Researcher: The target is a DUF3037 domain-containing protein from Flavobacteriaceae.

Target sequence: MQDKVVYEYAVIRVVPKIEREEFVNIGLILFSKRKRFIKFDYIIHEEKIKGFCNDFDIEQLEQNLQSFAKICSGTKDGGPIAQLEADEKFRWITAIKSSSIQSSRPHPGFSDDLEKTFARLYDELVK

Starting minibinder: SLSNFSPEVQDIIKRIRKEQGIDPSMDPEEAADAYYRYMMDNEDDYTEDELEQLIEAYYKGLAQ

Backbone model:
Amino acid sequence: MQDKVVYEYAVIRVVPKIEREEFVNIGLILFSKRKRFIKFDYIIHEEKIKGFCNDFDIEQLEQNLQSFAKICSGTKDGGPIAQLEADEKFRWITAIKSSSIQSSRPHPGFSDDLEKTFARLYDELVK
Amino acid sequence: SLSNFSPEVQDIIKRIRKEQGIDPSMDPEEAADAYYRYMMDNEDDYTEDELEQLIEAYYKGLAQ
């Protein structure tokens, strides 16, 4: 039985040097309201980032991305935001709070297997 | 154009535009964002077929 649901995804980007208006895709967040699904994963393309900005603070970037991962997993060590509903987590993460980290606009789609859809989009857009 | 969508979807799109205050003087990107957010916030109000058409309209509106 095909039990499709709508989802939204956004790409998380690092901006190594704001004045150059360039970015590197480093993460994916995917959300479905009906399935109460939220998933985030990232890969720090360190050599690519340092190619744009040799002294970029990779450690701080990783700490920020680890915070997003904890929020989406809902663990207690993710703080108060990790205890919110999936839609609130999606909105919080996709609201840009840093000049070095940006989110794409959300993109809708339909899926009958959100994990497979996440894996495909992650492979295509982030890896 | 709206004529490519079912009459029910055409009515839904017009209602969204009215509810969000979308008019021709609005920045097109802001209008598209307002439409998108309202549609997704109210996704439970639509059938799957209606939602598919609403999403198609969103993508086509960004091409304009």

Modeller: All structures and effects on binding discussed here are computed predictions, not laboratory measurements.

Researcher: What does Y59W do, in the binder's third helix?

Modeller: It ranks about the same, so the starting design remains the running best. Both rings lie against target P108 and hydrogen-bond to its backbone. Tryptophan also reaches target Y9 and H107, but losses elsewhere, including the salt bridge from binder D41 to target R91, may offset that.

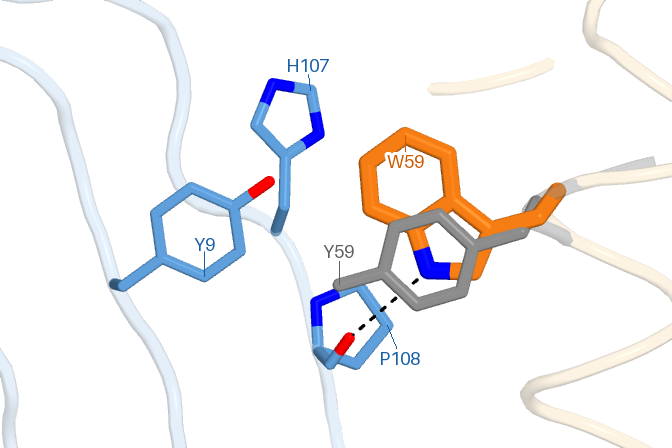
Y59W beside target Y9, H107 and P108, with the old binder laid onto the new pose; old side chains are gray, new ones orange and target residues blue. Dashes in these pictures mark polar contacts in a single prediction; only those that persist from model to model count as bonds in the text.

Researcher: And E52M, on the same helix?

Modeller: Predicted binding is essentially unchanged, and E52 stays. Glutamate and methionine both rest against target F110, which suggests that a long side chain can cover this ring with or without a charge.

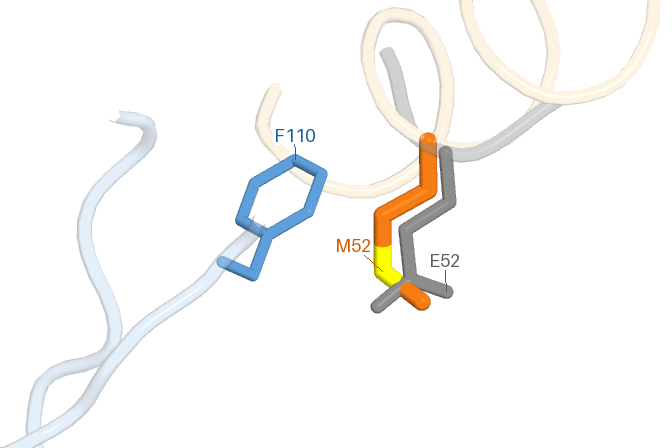
E52M with target F110.

Researcher: What about its neighbour, with L51E?

Modeller: That is expected to reduce affinity, so leucine is kept. L51 sits against the target's hydrophobic V6 and F110. The variant cannot be placed reliably, but burying a carboxylate between those nonpolar groups would plausibly be costly.

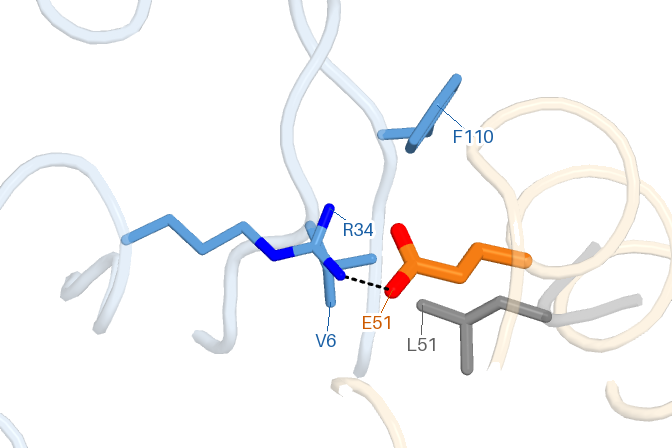
L51E with target V6, R34 and F110.

Researcher: How does Y36K fare, in the second helix?

Modeller: Predicted binding is stronger, and this design becomes the running best. Tyrosine hydrogen-bonded to target E8 and leaned on P106 and P108. Lysine still touches P108, forms a salt bridge with E8 and hydrogen-bonds to the P106 backbone. A flexible, positive side chain seems well matched to an acid beside an exposed carbonyl. Contacts also shift elsewhere, with binder M39 reaching target P108 and binder E43 reaching target V6.

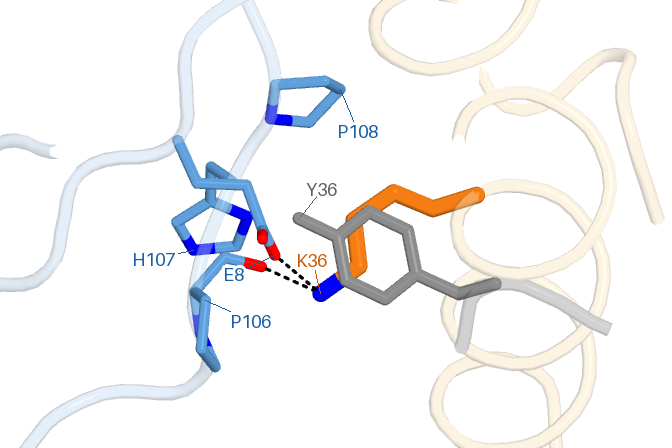
Y36K with target E8, P106, H107 and P108.

Researcher: What happens with M40K, one turn along?

Modeller: It ranks far worse and is dropped. Methionine lay across target V6 and E8, whereas the lysine design has no trustworthy docking arrangement. Despite the nearby acid, a charge may be hard to accommodate against V6, especially with binder K36 already engaging E8.

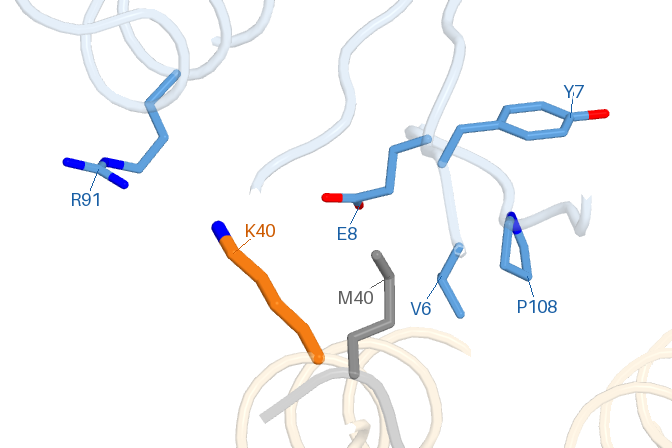
M40K laid onto the earlier design's pose, with target V6, Y7, E8, R91 and P108.

Researcher: And E43N, further along that helix?

Modeller: Predicted binding is much weaker, so E43 stays. In the running best, the glutamate touches target V6 and forms a salt bridge with R34. The variant's position on the target is uncertain, but asparagine is shorter and neutral, so it probably lacks both the reach and the attraction.

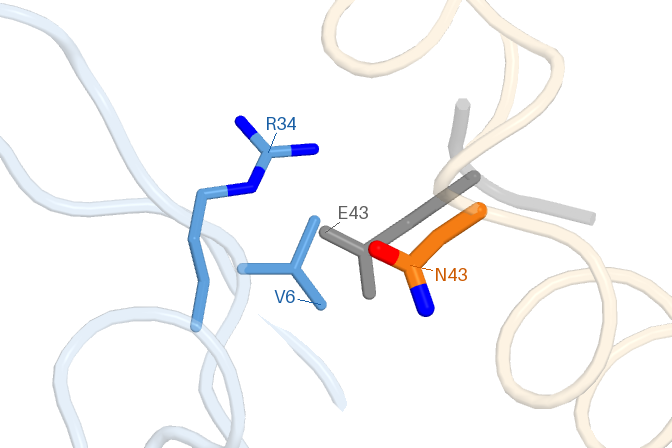
E43N with target V6 and R34.

Researcher: What does M40Q do at binder position 40?

Modeller: It is expected to enhance affinity, and joins K36 in the running best. Glutamine keeps methionine's contact with target V6, extends to F31 and K33, and hydrogen-bonds to E8 and the K33 backbone. Its neutral amide appears to suit a site that mixes nonpolar surface with polar partners. Binder D41 also gains a salt bridge with target K33, and binder E43 a hydrogen bond to the target's V6 backbone. The design advances even though binder K36 loses its salt bridge with E8.

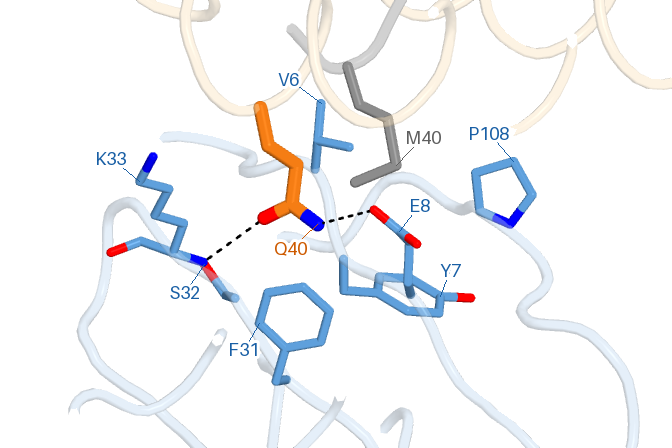
M40Q with target V6, Y7, E8, F31, S32, K33 and P108.

Researcher: How about E52D, in the third helix?

Modeller: It is predicted to destabilize the complex greatly, and is set aside. By now E52 pairs with target K4 as well as touching F110. The aspartate design yields no dependable pose. Since methionine was tolerated earlier and aspartate retains the charge, length looks like the issue, though aspartate's weaker preference for helices could contribute.

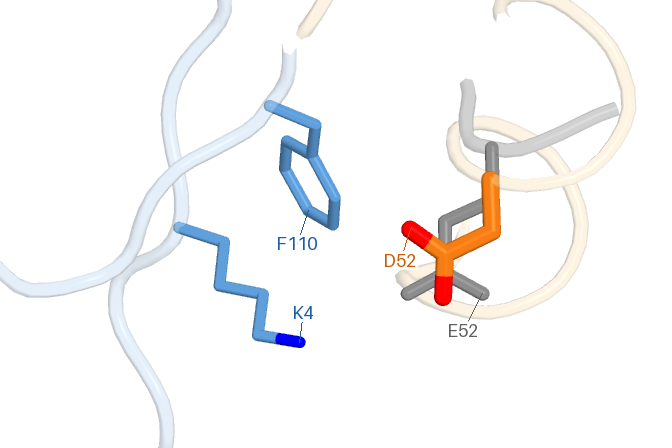
E52D with target K4 and F110.

Researcher: What comes of A32L, in the second helix?

Modeller: The design ranks worse, so alanine remains. Neither residue makes lasting contact with the target, leaving the result unexplained by the interface. The bulkier leucine might disturb how the binder's helices fit together.

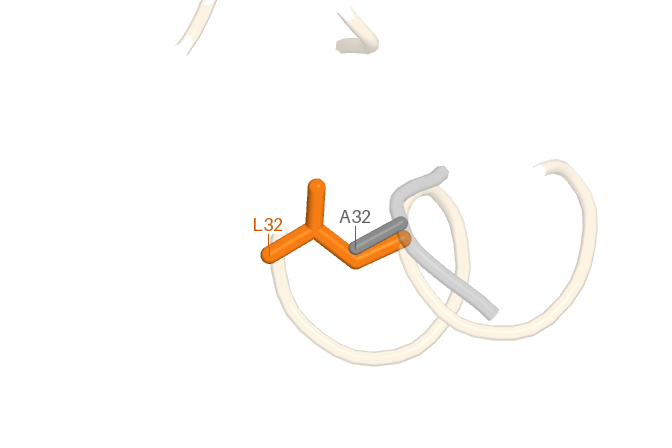
A32L, with no target residue close enough to draw.

Researcher: And E50I, in the third helix?

Modeller: A large reduction in affinity is expected, and E50 is retained. Neither side chain consistently touches the target, so contacts offer no explanation. Exchanging a charged residue for a branched hydrophobic one could affect the binder's own fold.

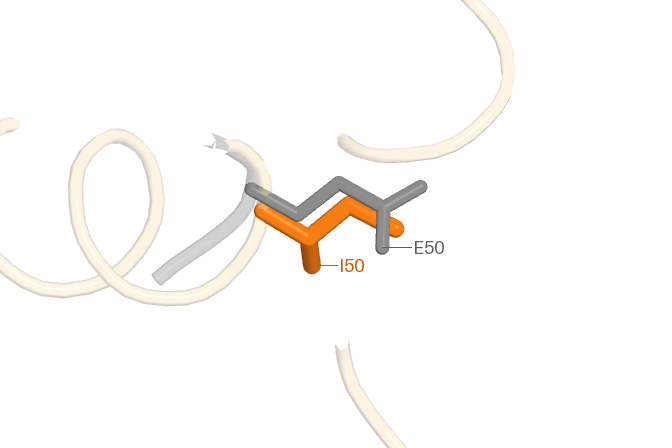
E50I, with no target residue near enough to show.

Researcher: What does K36S do in the second helix?

Modeller: Predicted binding is weaker, so lysine stays. In the running best, K36 lies against target E8 and P108 and hydrogen-bonds to the P106 backbone. Serine touches E8 and P106 but loses that bond and the P108 contact, presumably because it is too short. Binder Y58 picks up a hydrogen bond to the same backbone, apparently without making up the difference.

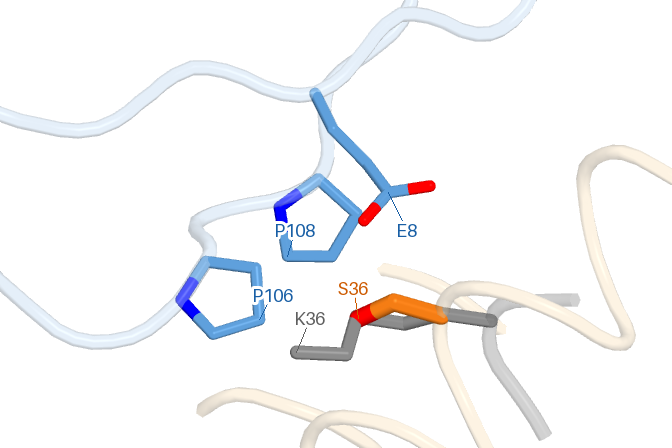
K36S with target E8, P106 and P108.

Researcher: How does the charge reversal E48K fare, in the third helix?

Modeller: It ranks worse and is not carried forward. E48 touches target F110 and sits near the like-charged D3. Lysine keeps the F110 contact and removes that apparent repulsion, yet binder M39 loses target P108 and binder E43 loses target V5. Those shifts, or the nearby target K4, may outweigh any relief.

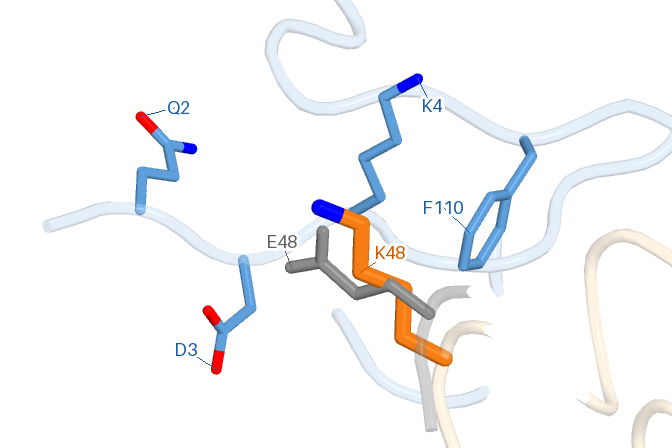
E48K with target Q2, D3, K4 and F110.

Researcher: What about Y46F, in the loop between those helices?

Modeller: This substitution is predicted to stabilize the complex, giving a new running best with K36, Q40 and F46. Neither ring keeps contact with the target, so the interface does not account for the gain. Removing the hydroxyl may help the loop settle and position the helices.

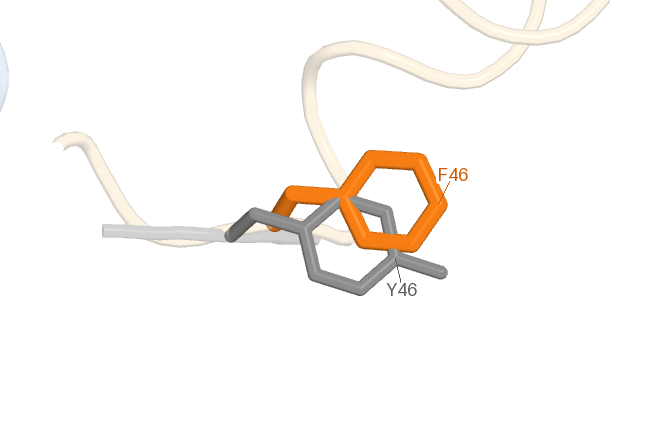
Y46F, with no target residue within drawing range.

Researcher: What happens with K36I, in the second helix?

Modeller: Affinity is expected to fall, and K36 is kept. Isoleucine fits against target E8, P106 and P108, while binder I55 gains contact with target P108 and binder Y59 with target H107. However, it cannot hydrogen-bond to the P106 backbone as lysine does. Nonpolar contact seems an inadequate replacement.

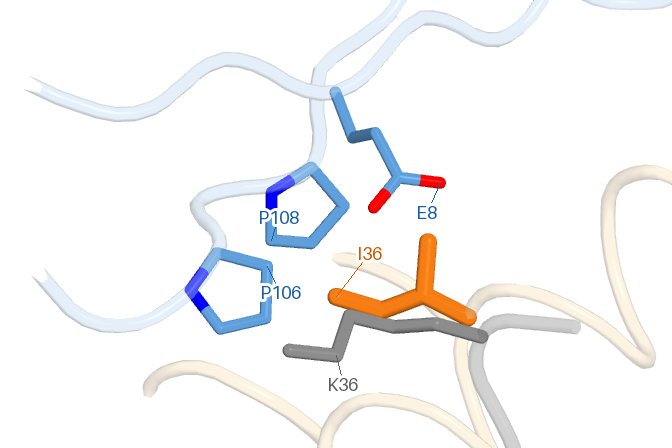
K36I with target E8, P106 and P108.

Researcher: And K36E at the same position?

Modeller: That ranks far worse, leaving the running best unchanged. Glutamate still touches target P108, but gives up the backbone hydrogen bond and puts a negative charge beside target E8. Repulsion would explain why the setback is larger than with serine or isoleucine.

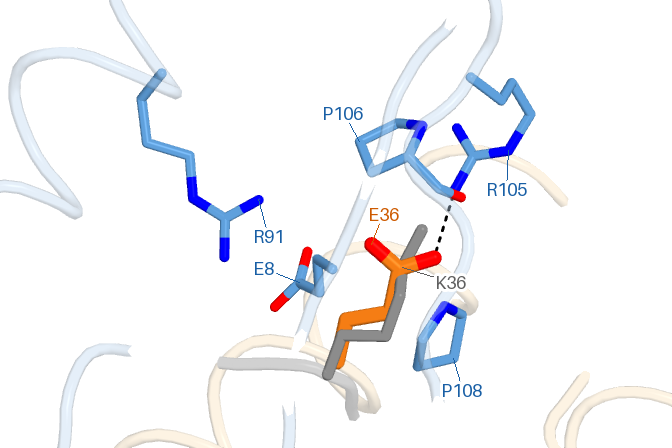
K36E with target E8, R91, R105, P106 and P108.

Researcher: What does Q40M do, restoring the binder's original residue?

Modeller: Predicted binding is much weaker, so glutamine stays. Methionine lies against target V6 and E8, but the hydrogen bonds and the contacts with F31 and K33 disappear, as does binder D41's salt bridge to K33. Salt bridges return from binder K36 to target E8 and from binder D33 to target R105, yet they seem to be worth less than the network around glutamine.

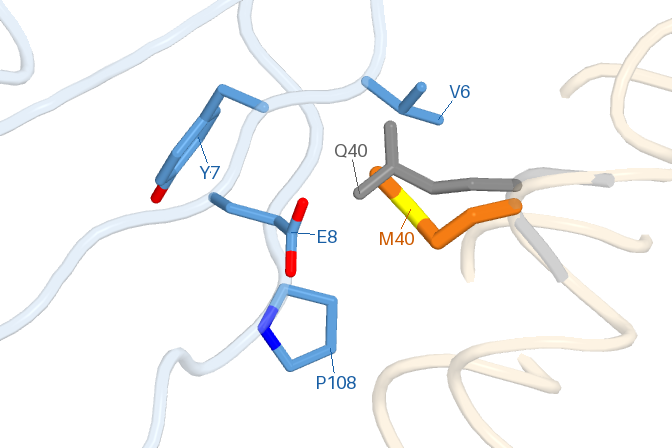
Q40M with target V6, Y7, E8 and P108, the old binder laid onto the new pose.

Researcher: How does E48L fare, in the third helix?

Modeller: It is expected to reduce affinity sharply, and E48 remains. In the current running best, the glutamate touches target Q2 and F110 and hydrogen-bonds to the K4 backbone. No reliable placement emerges for the variant. Neither leucine nor lysine can accept a hydrogen bond through its side chain, which may be why both fall short.

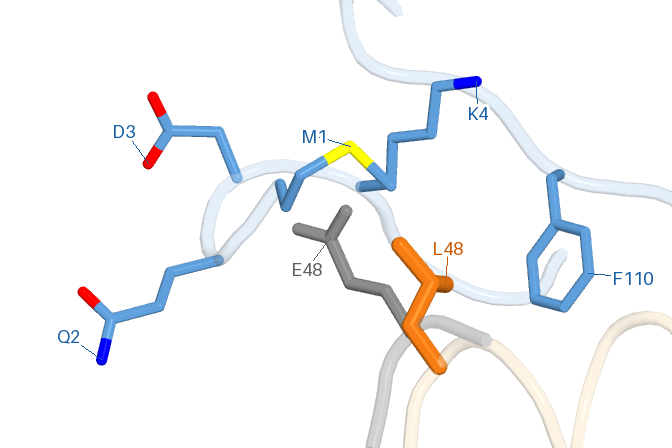
E48L with target M1, Q2, D3, K4 and F110.

Researcher: And Q40T, in the second helix?

Modeller: The design ranks worse, so Q40 is retained. Threonine preserves the hydrogen bond to target E8 and the contact with F31, but no longer reaches V6 or K33. Binder D33 regains its salt bridge with target R105. Polarity alone appears insufficient without glutamine's length.

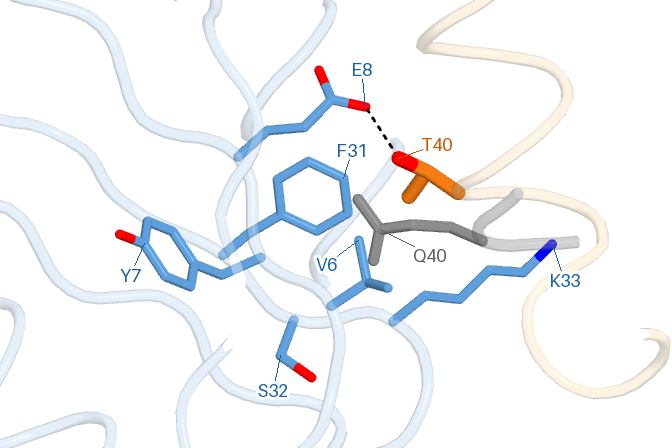
Q40T with target V6, Y7, E8, F31, S32 and K33.

Researcher: Which design is best overall?

Modeller: The one combining Y36K, M40Q and Y46F. It ranks far better than the start, and its interface is predicted with confidence.

Final sequence: SLSNFSPEVQDIIKRIRKEQGIDPSMDPEEAADAYKRYMQDNEDDFTEDELEQLIEAYYKGLAQ

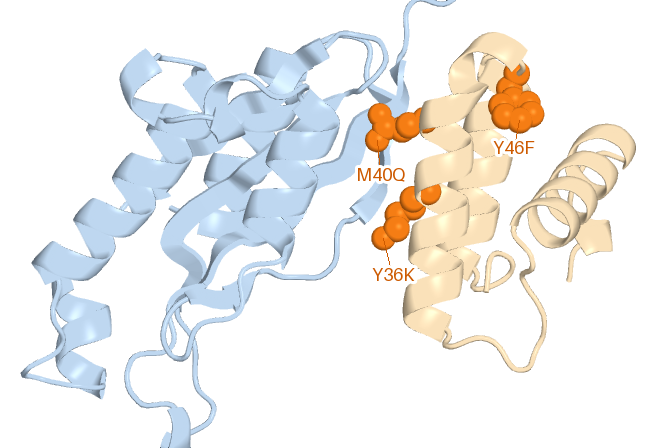
The whole final complex, with the target pale blue, the binder pale orange and side chains that differ from the start as orange spheres.

Researcher: What does this target want from a binder?

Modeller: On the binder's second helix, the predictions favor a long, positive hydrogen-bond donor at 36, lying beside target E8 and reaching the P106 backbone. At 40 they favor glutamine, neutral and long enough to link target V6, E8, F31 and K33. Acids at 41, 43 and 44 meet target K33 and R34, though only 43 was varied.

On the third helix, they favor hydrophobic L51 against target V6 and F110, glutamate at 48 for the target's K4 backbone, and a long side chain at 52 over F110. Either tyrosine or tryptophan serves at 59 against target P108, and binder I55 and Y58, never varied, add to that nonpolar contact. Away from the interface, phenylalanine is preferred at 46.

The predictions argue against an acid at 36 or 51, lysine or methionine at 40, lysine or leucine at 48, and shorter side chains at 36, 40, 43 or 52. They also discourage leucine at 32 and isoleucine at 50, even though neither position holds a contact with the target.